The target is an EG45-like domain containing protein from Ipomoea, the morning glory genus, and the sequence here may be only one domain of it. The binder is a small 72-residue protein. Every structure and every result below comes out of a structure prediction model, not a laboratory measurement, so whether any of these designs really binds is unknown.

Target sequence: MKMLESLSHHLLLPFLILVFIASPSPSSGDLGTTSHYGPPYYPTACFGNDLSQFPLNKYFAAAGEEIWDNGAACGRMYWVKCISSYFPKTTCTEGEMIEVQIVDRAQTSVSPPTWPGTKMALSGPAFTAIAGLPVAWVQIEYKQK

Starting binder: MKPVPLGDLPENDFDKIAEILKKNGFDILEDPNVSVLPMESEDKYVAYVAKYNPETGEHKYFKFVIPKKDLQ

The site on the target is mostly loops, with T33 and H36 contributed by strands. It is rich in aromatic surface: Y86 and F87 on one side, W115 and W137 on the other. Around them lie P88, L133, P134, V135 and A136, plus T114 and one positive charge, K89. In the starting binder, L6 and F14 cover target F87, with P5 and L6 on Y86. Strand residues S35, L37, Y48, A50, Y52, H59 and Y61 meet the tryptophan side and the 133–137 loop.

Step 1 tries I28L + A50R. Binder I28, in a loop, only grazes target F87, while A50, on strand 2, sits against target W137. The pair is a poorer predicted binder, and the working design stays as it is. The model doesn't settle on a reliable pose, so there are no new contacts to read. A plausible reason is that a long, charged arginine is hard to fit where a small alanine lies against a tryptophan.

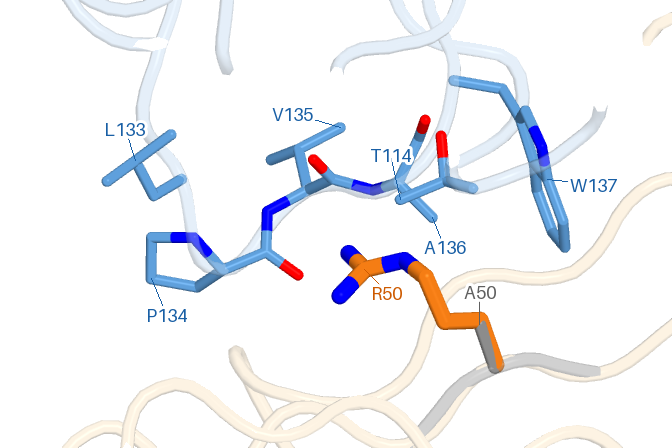
The A50R mutation laid onto the earlier design's pose, with the old side chain in gray, the new one in orange and target residues including W137, A136 and P134 in blue. Throughout, dashed lines are the polar contacts of just the one model drawn; the text goes by what most predictions agree on, which may be fewer bonds.

Step 2 tries P3L + M39F. Binder P3, in the N-terminal loop, lightly touches target T33, and M39, on strand 1, has no lasting target contact. Predicted affinity increases by a large margin, and both mutations are carried forward. L3 now covers target Y86 and F39 lies on target P116. Elsewhere, V36 gains a backbone-to-backbone hydrogen bond with target F87, and Y48 reaches target P116 and W137. The likely reason is added greasy surface facing a greasy site, though the pair can't be split here.

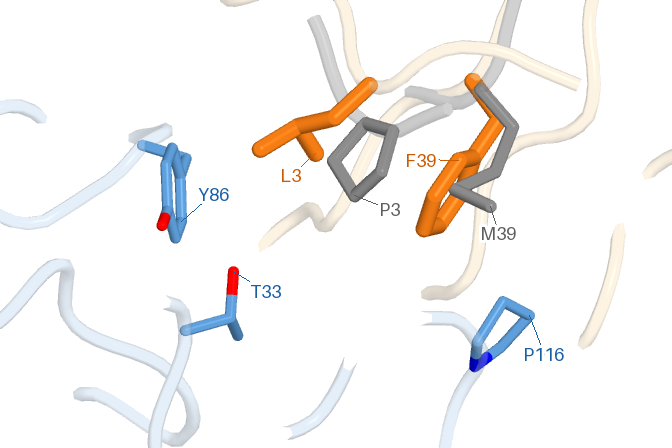
The P3L and M39F mutations, shown with target residues T33, Y86 and P116.

Step 3 tries G7D + F26L on that new working design. Neither binder residue, both in loops, holds a steady target contact beforehand. The result is superior by the score, and the working design now includes both. D7 forms a salt bridge with target K89, while L26 still touches nothing on the target. Opposite charges attract, so D7 may be helping, but F26L came along with it and could matter through the binder's own fold.

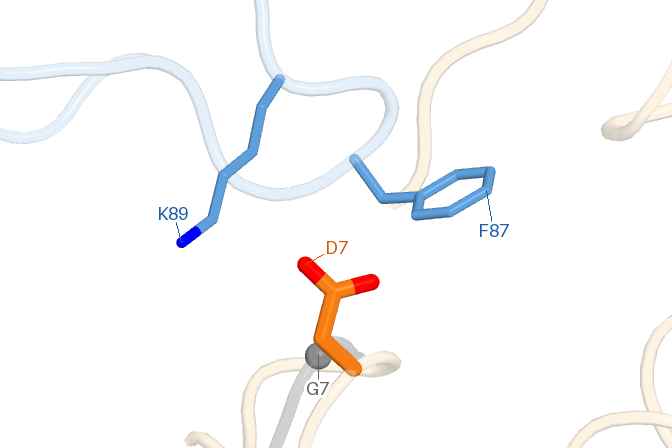
The G7D mutation, shown with target residues F87 and K89.

Step 4 tries P38S + K60R. Binder P38, on strand 1, just reaches target Y86, and K60, on strand 3, makes no steady contact. This is again a better predicted binder, and both mutations are kept. Neither S38 nor R60 touches the target steadily. The changes appear next door: F39 moves from target P116 to W115, and Y61 trades W115 for T114. Proline is awkward within a strand, so serine may let strand 1 settle better, but the contacts don't prove it.

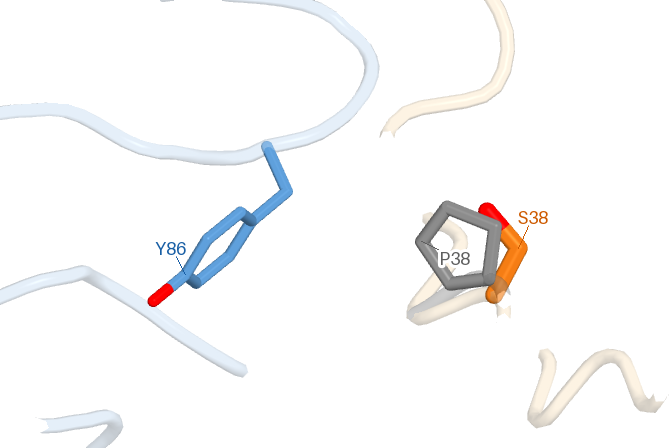
The P38S mutation, shown with target residue Y86.

Step 5 tries P32R + L37F. Binder P32 lightly meets target P134 from its loop. L37, central on strand 1, touches target T33, Y86, W115 and W137. The pair is inferior by the score, so the working design is unchanged. R32 still only skims P134, and F37 keeps the three aromatic neighbors but loses T33. The bulkier phenylalanine may fit this crowded spot less well than leucine.

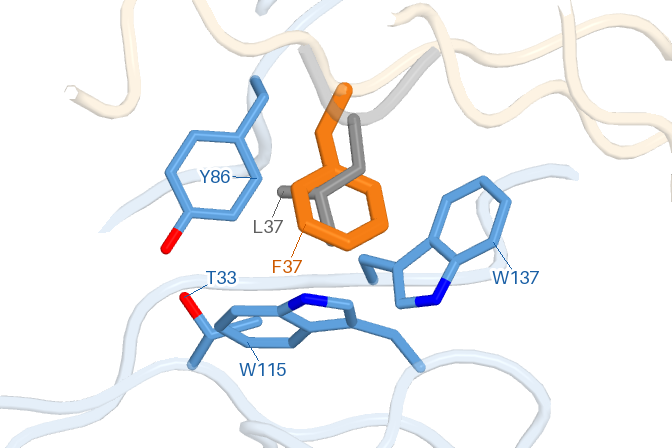
The L37F mutation, shown with target residues T33, Y86, W115 and W137.

Step 6 tries V36W + Y48V. Binder V36, on strand 1, lies on target F87 and shares a backbone hydrogen bond with it; Y48, on strand 2, covers target W115 and W137. Predicted affinity decreases sharply, and neither mutation is kept. V48 still reaches both tryptophans, but W36 leaves F87, backbone bond included, and only skims W137. Tryptophan is probably too large for the valine's place.

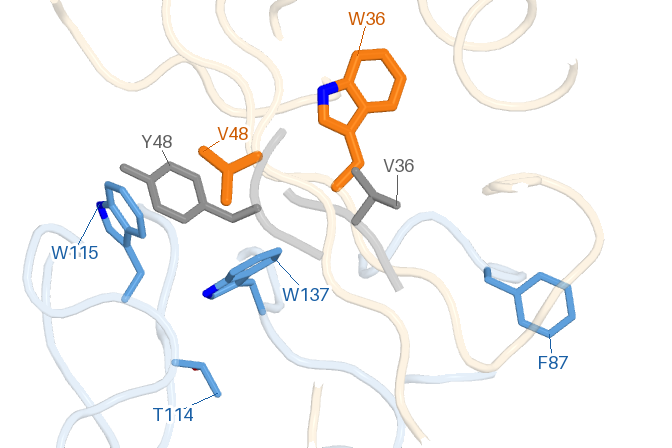
The V36W and Y48V mutations, shown with target residues F87, T114, W115 and W137.

Step 7 tries L3F + F39T. Binder L3 covers target Y86 and F39 covers target W115. The outcome is a much poorer predicted binder, and the working design stands. F3 swings to W115, leaving Y86, and T39 has no steady contact at all. Binder D8 picks up a salt bridge with target K89, which evidently doesn't compensate. Threonine is small and partly polar, a weak substitute for an aromatic ring beside a tryptophan.

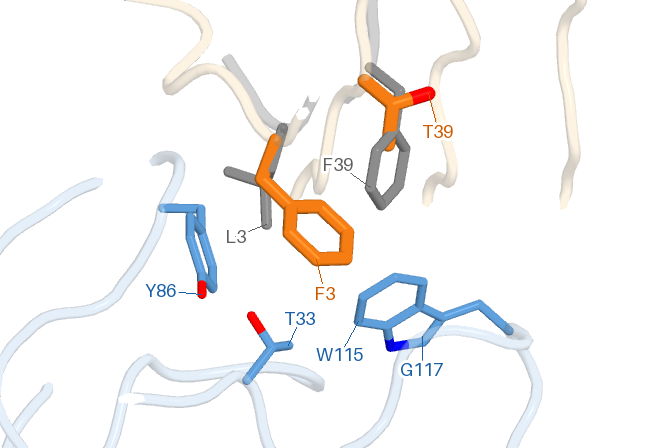
The L3F and F39T mutations, shown with target residues T33, Y86, W115 and G117.

Step 8 tries A50G + Y61F. Binder A50 rests on target W137, and Y61, on strand 3, touches target T114 and W137. By the score the pair is inferior, and the working design keeps A50 and Y61. F61 holds both of its contacts and adds A136, while G50 hardly meets W137. Glycine has no side chain to cover the tryptophan, which may be the cost, although losing tyrosine's hydroxyl could contribute too.

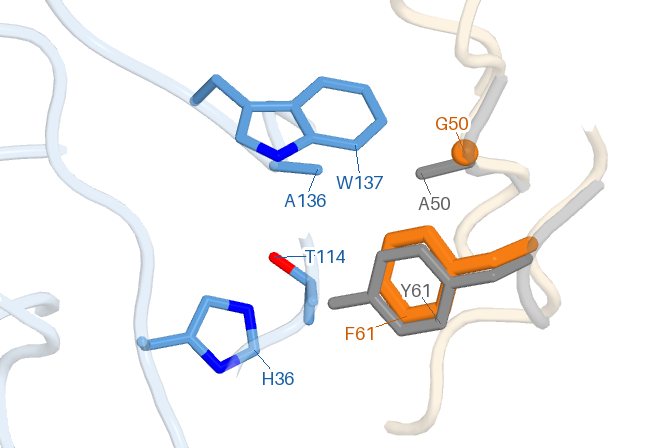
The A50G and Y61F mutations, shown with target residues H36, T114, A136 and W137.

Step 9 tries L6E + Y48D. Binder L6, in the N-terminal loop, covers target F87, and Y48 covers W115 and W137. Predicted affinity drops a long way, and both mutations are discarded. The model finds no trustworthy pose, so no contacts can be compared. Two negative charges replacing greasy or aromatic side chains against aromatic surface are a likely cause.

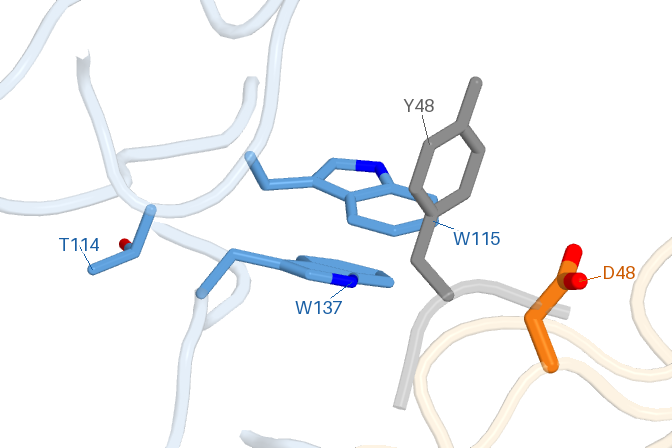
The Y48D mutation, shown with target residues T114, W115 and W137.

Step 10 tries L6M + I28E. Both binder residues sit in loops and lie on target F87. The pair is a far poorer predicted binder, and the working design is retained. M6 and E28 both still touch F87, but N33 lets go of target P134 and Y61 of target T114. Methionine is a mild swap, so the charge of E28 beside a phenylalanine is the likelier problem, though nothing here separates the two.

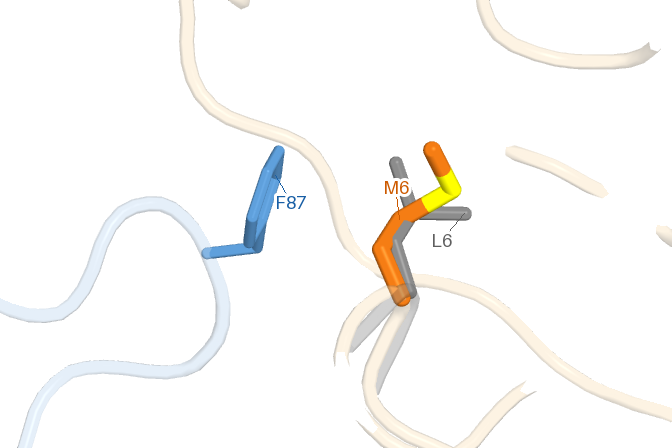
The L6M mutation, shown with target residue F87.

Step 11 tries N33K + V49S. Binder N33, in the loop before strand 1, sits on target P134; V49, on strand 2, only grazes target W137. The result is far inferior by the score, and the working design doesn't change. K33 has just a light touch on P134, and S49 grazes W137 as valine did. A long, charged lysine may suit the proline less well than compact asparagine.

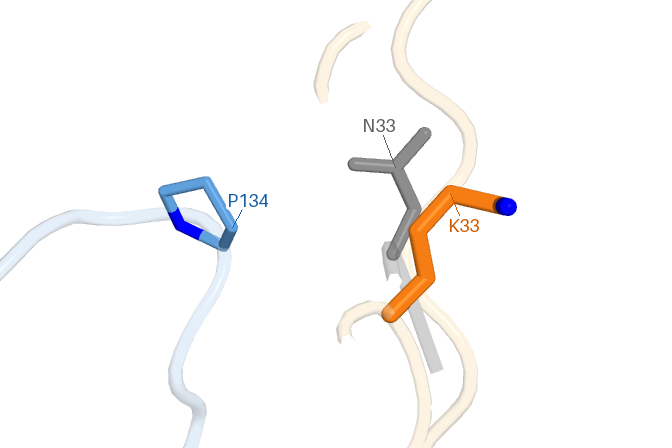
The N33K mutation, shown with target residue P134.

Step 12 tries L6F + D7I. These neighboring binder residues both lie against target F87. Predicted affinity decreases, and the working design keeps L6 and D7. Yet F6 and I7 both stay on F87, with no contact lost elsewhere. The contacts don't explain this result.

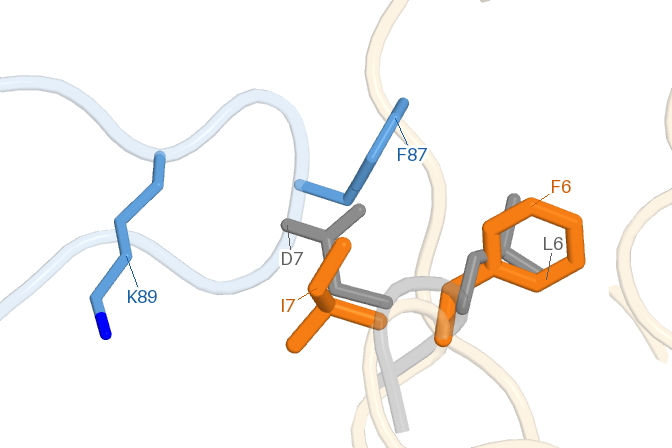
The L6F and D7I mutations, shown with target residues F87 and K89.

Step 13 tries L3P + D7G, which puts back the starting residues at both positions. Binder L3 lies on target Y86 and D7 on target F87. The score hardly moves, so the working design stays put. P3 still covers Y86, P5 joins it there, and G7 keeps only a slight touch on F87. N33 also loses target P134. The gained and lost contacts may roughly cancel.

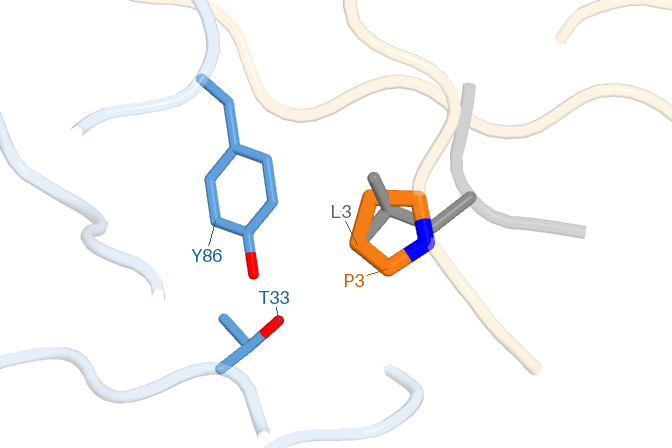
The L3P mutation, shown with target residues T33 and Y86.

Step 14 tries P32Y + Y52V. Binder P32 skims target P134, while Y52, on strand 2, covers target L133 and P134. This is a poorer predicted binder, and neither mutation is taken up. V52 reaches the same two residues, Y32 still only skims P134, and S35 gains a hydrogen bond to the backbone of P134. Valine is smaller than tyrosine and probably covers less of that surface.

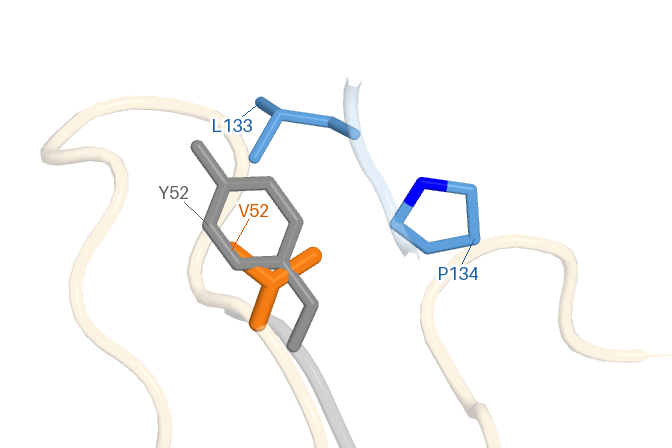
The Y52V mutation, shown with target residues L133 and P134.

Step 15 tries L3E + V36A. Binder L3 covers target Y86, and V36 holds target F87 by side chain and backbone. Predicted affinity falls steeply, and the working design remains. E3 leaves Y86 for a hydrogen bond to target T33. A36 only skims its neighbors, and the backbone bond to F87 is gone. One polar contact probably can't repay the greasy cover lost at both positions.

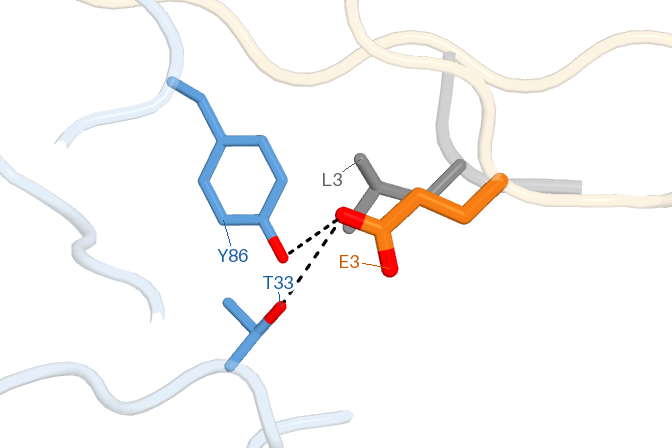
The L3E mutation, shown with target residues T33 and Y86.

Step 16 tries F14Y + L37M. Binder F14, on helix 1, lies on target F87; L37 touches target T33, Y86, W115 and W137. The pair is a poorer predicted binder, so the working design holds. Y14 stays on F87, but M37 loses T33, and S35 loses its hydrogen bond to the backbone of target A136. Methionine is more flexible than leucine and may fill the spot less firmly.

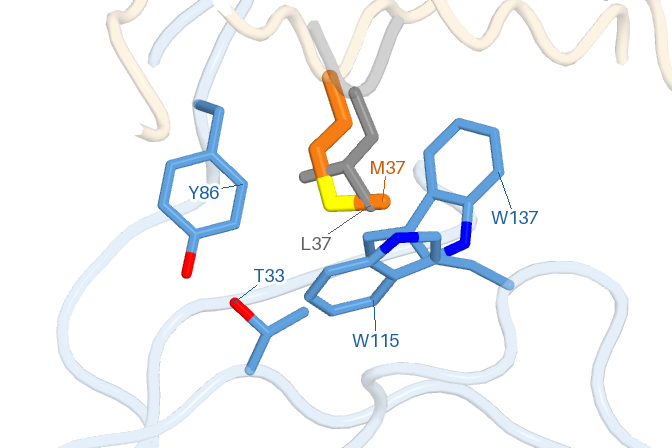
The L37M mutation, shown with target residues T33, Y86, W115 and W137.

Step 17 tries D7E + H59Y. Binder D7 lies on target F87. H59, on strand 3, touches target H36 and A136 and hydrogen-bonds to H36 and to the backbone of P134. The outcome is inferior by the score, and the working design is kept. E7 gains a salt bridge with target K89, and Y59 bonds to the backbone of P134 and V135 but loses the bond to H36. F39 also slips from target W115 to P116. The new polar contacts apparently don't cover the losses.

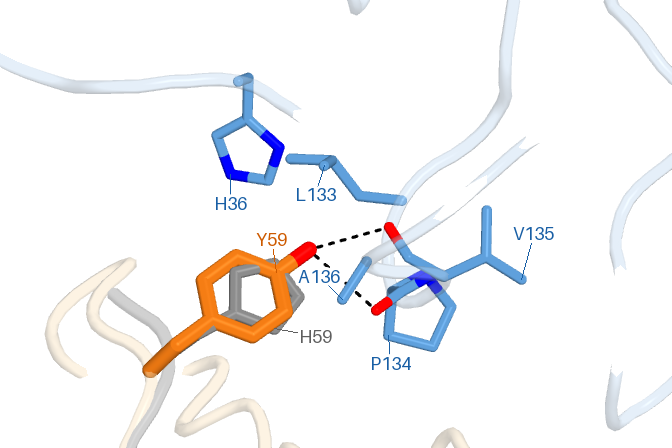
The H59Y mutation, shown with target residues H36, L133, P134, V135 and A136.

Step 18 tries L3P + F39M, again restoring two starting residues. Binder L3 covers target Y86 and F39 covers target W115. Predicted affinity decreases, and the working design keeps both. P3 touches Y86 and W115, M39 stays on W115, and D8 gains a salt bridge with target K89. Since L3P costs nothing noticeable alongside D7G in step 13, the flat ring of F39 may be what is missed against the tryptophan.

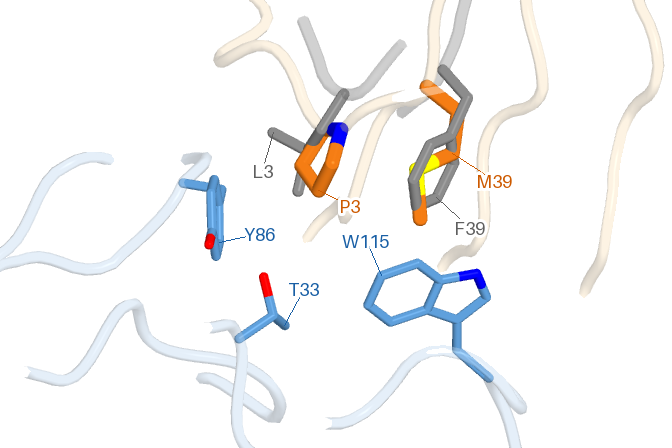
The L3P and F39M mutations, shown with target residues T33, Y86 and W115.

Step 19 tries F14Y + S35D. Binder F14 lies on target F87, and S35, on strand 1, hydrogen-bonds to the backbone of target A136. The pair is a poorer predicted binder and isn't adopted. D35 bonds to the backbone of both A136 and W137, but Y14 loses its steady hold on F87, and F39 leaves W115 for P116. Aspartate's charge is costly to pull out of water, which may offset its extra bond.

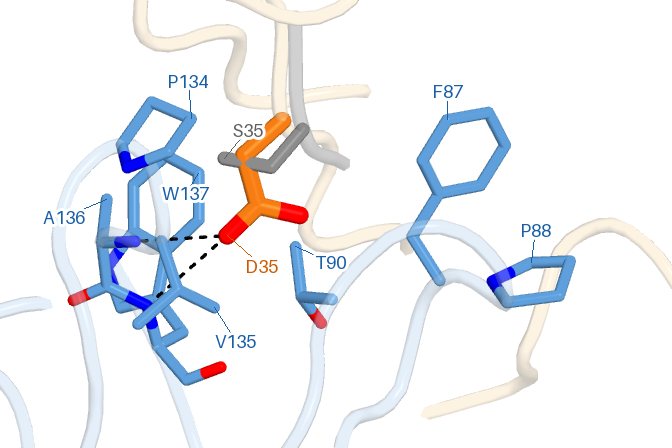
The S35D mutation, shown with target residues F87, P88, T90, P134, V135, A136 and W137.

The best design overall is therefore the working design as it stands after step 4, carrying P3L, M39F, G7D, F26L, P38S and K60R. It is a far better predicted binder than the starting one.

Final binder: MKLVPLDDLPENDFDKIAEILKKNGLDILEDPNVSVLSFESEDKYVAYVAKYNPETGEHRYFKFVIPKKDLQ

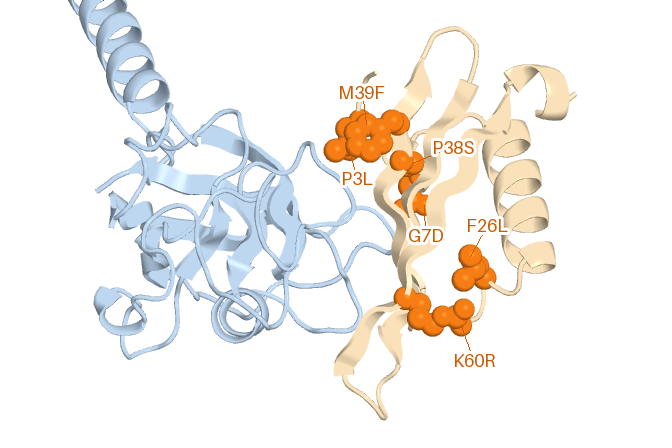
The whole final complex, with the target in pale blue, the binder in pale orange and the side chains that differ from the start as orange spheres.

So what does this target want? The predictions favor a binder that covers its aromatic patches with well-fitted, uncharged side chains. On the F87 side, that means L6, F14, I28 and V36. V36 looks especially sensitive: both the larger tryptophan and the smaller alanine lose its backbone bond to F87, and both pairs score far worse. On the tryptophan side, the predictions favor leucine at 37, an aromatic at 39, tyrosine at 48 and 61, and a small alanine at 50. Around the 133–137 loop they favor N33, S35, Y52 and H59, which mix compact cover with hydrogen bonds to the target's backbone.

Avoid putting charge against the aromatic surface: the pairs with E6 and D48, with E28, and with E3 all fall far behind. Don't chase the salt bridge to K89 for its own sake either, because it appears in several poorer designs and isn't among the steady contacts of the final one. Positions 3 and 7 are less settled, since returning both to their starting residues changes almost nothing.

Keep some doubt throughout. Every step changes two residues at once, so these preferences are inferences about pairs, not proof about single positions. A contact list is also only a partial guide: step 12 keeps its contacts and still scores worse, while step 13 loses one at P134 and scores about the same.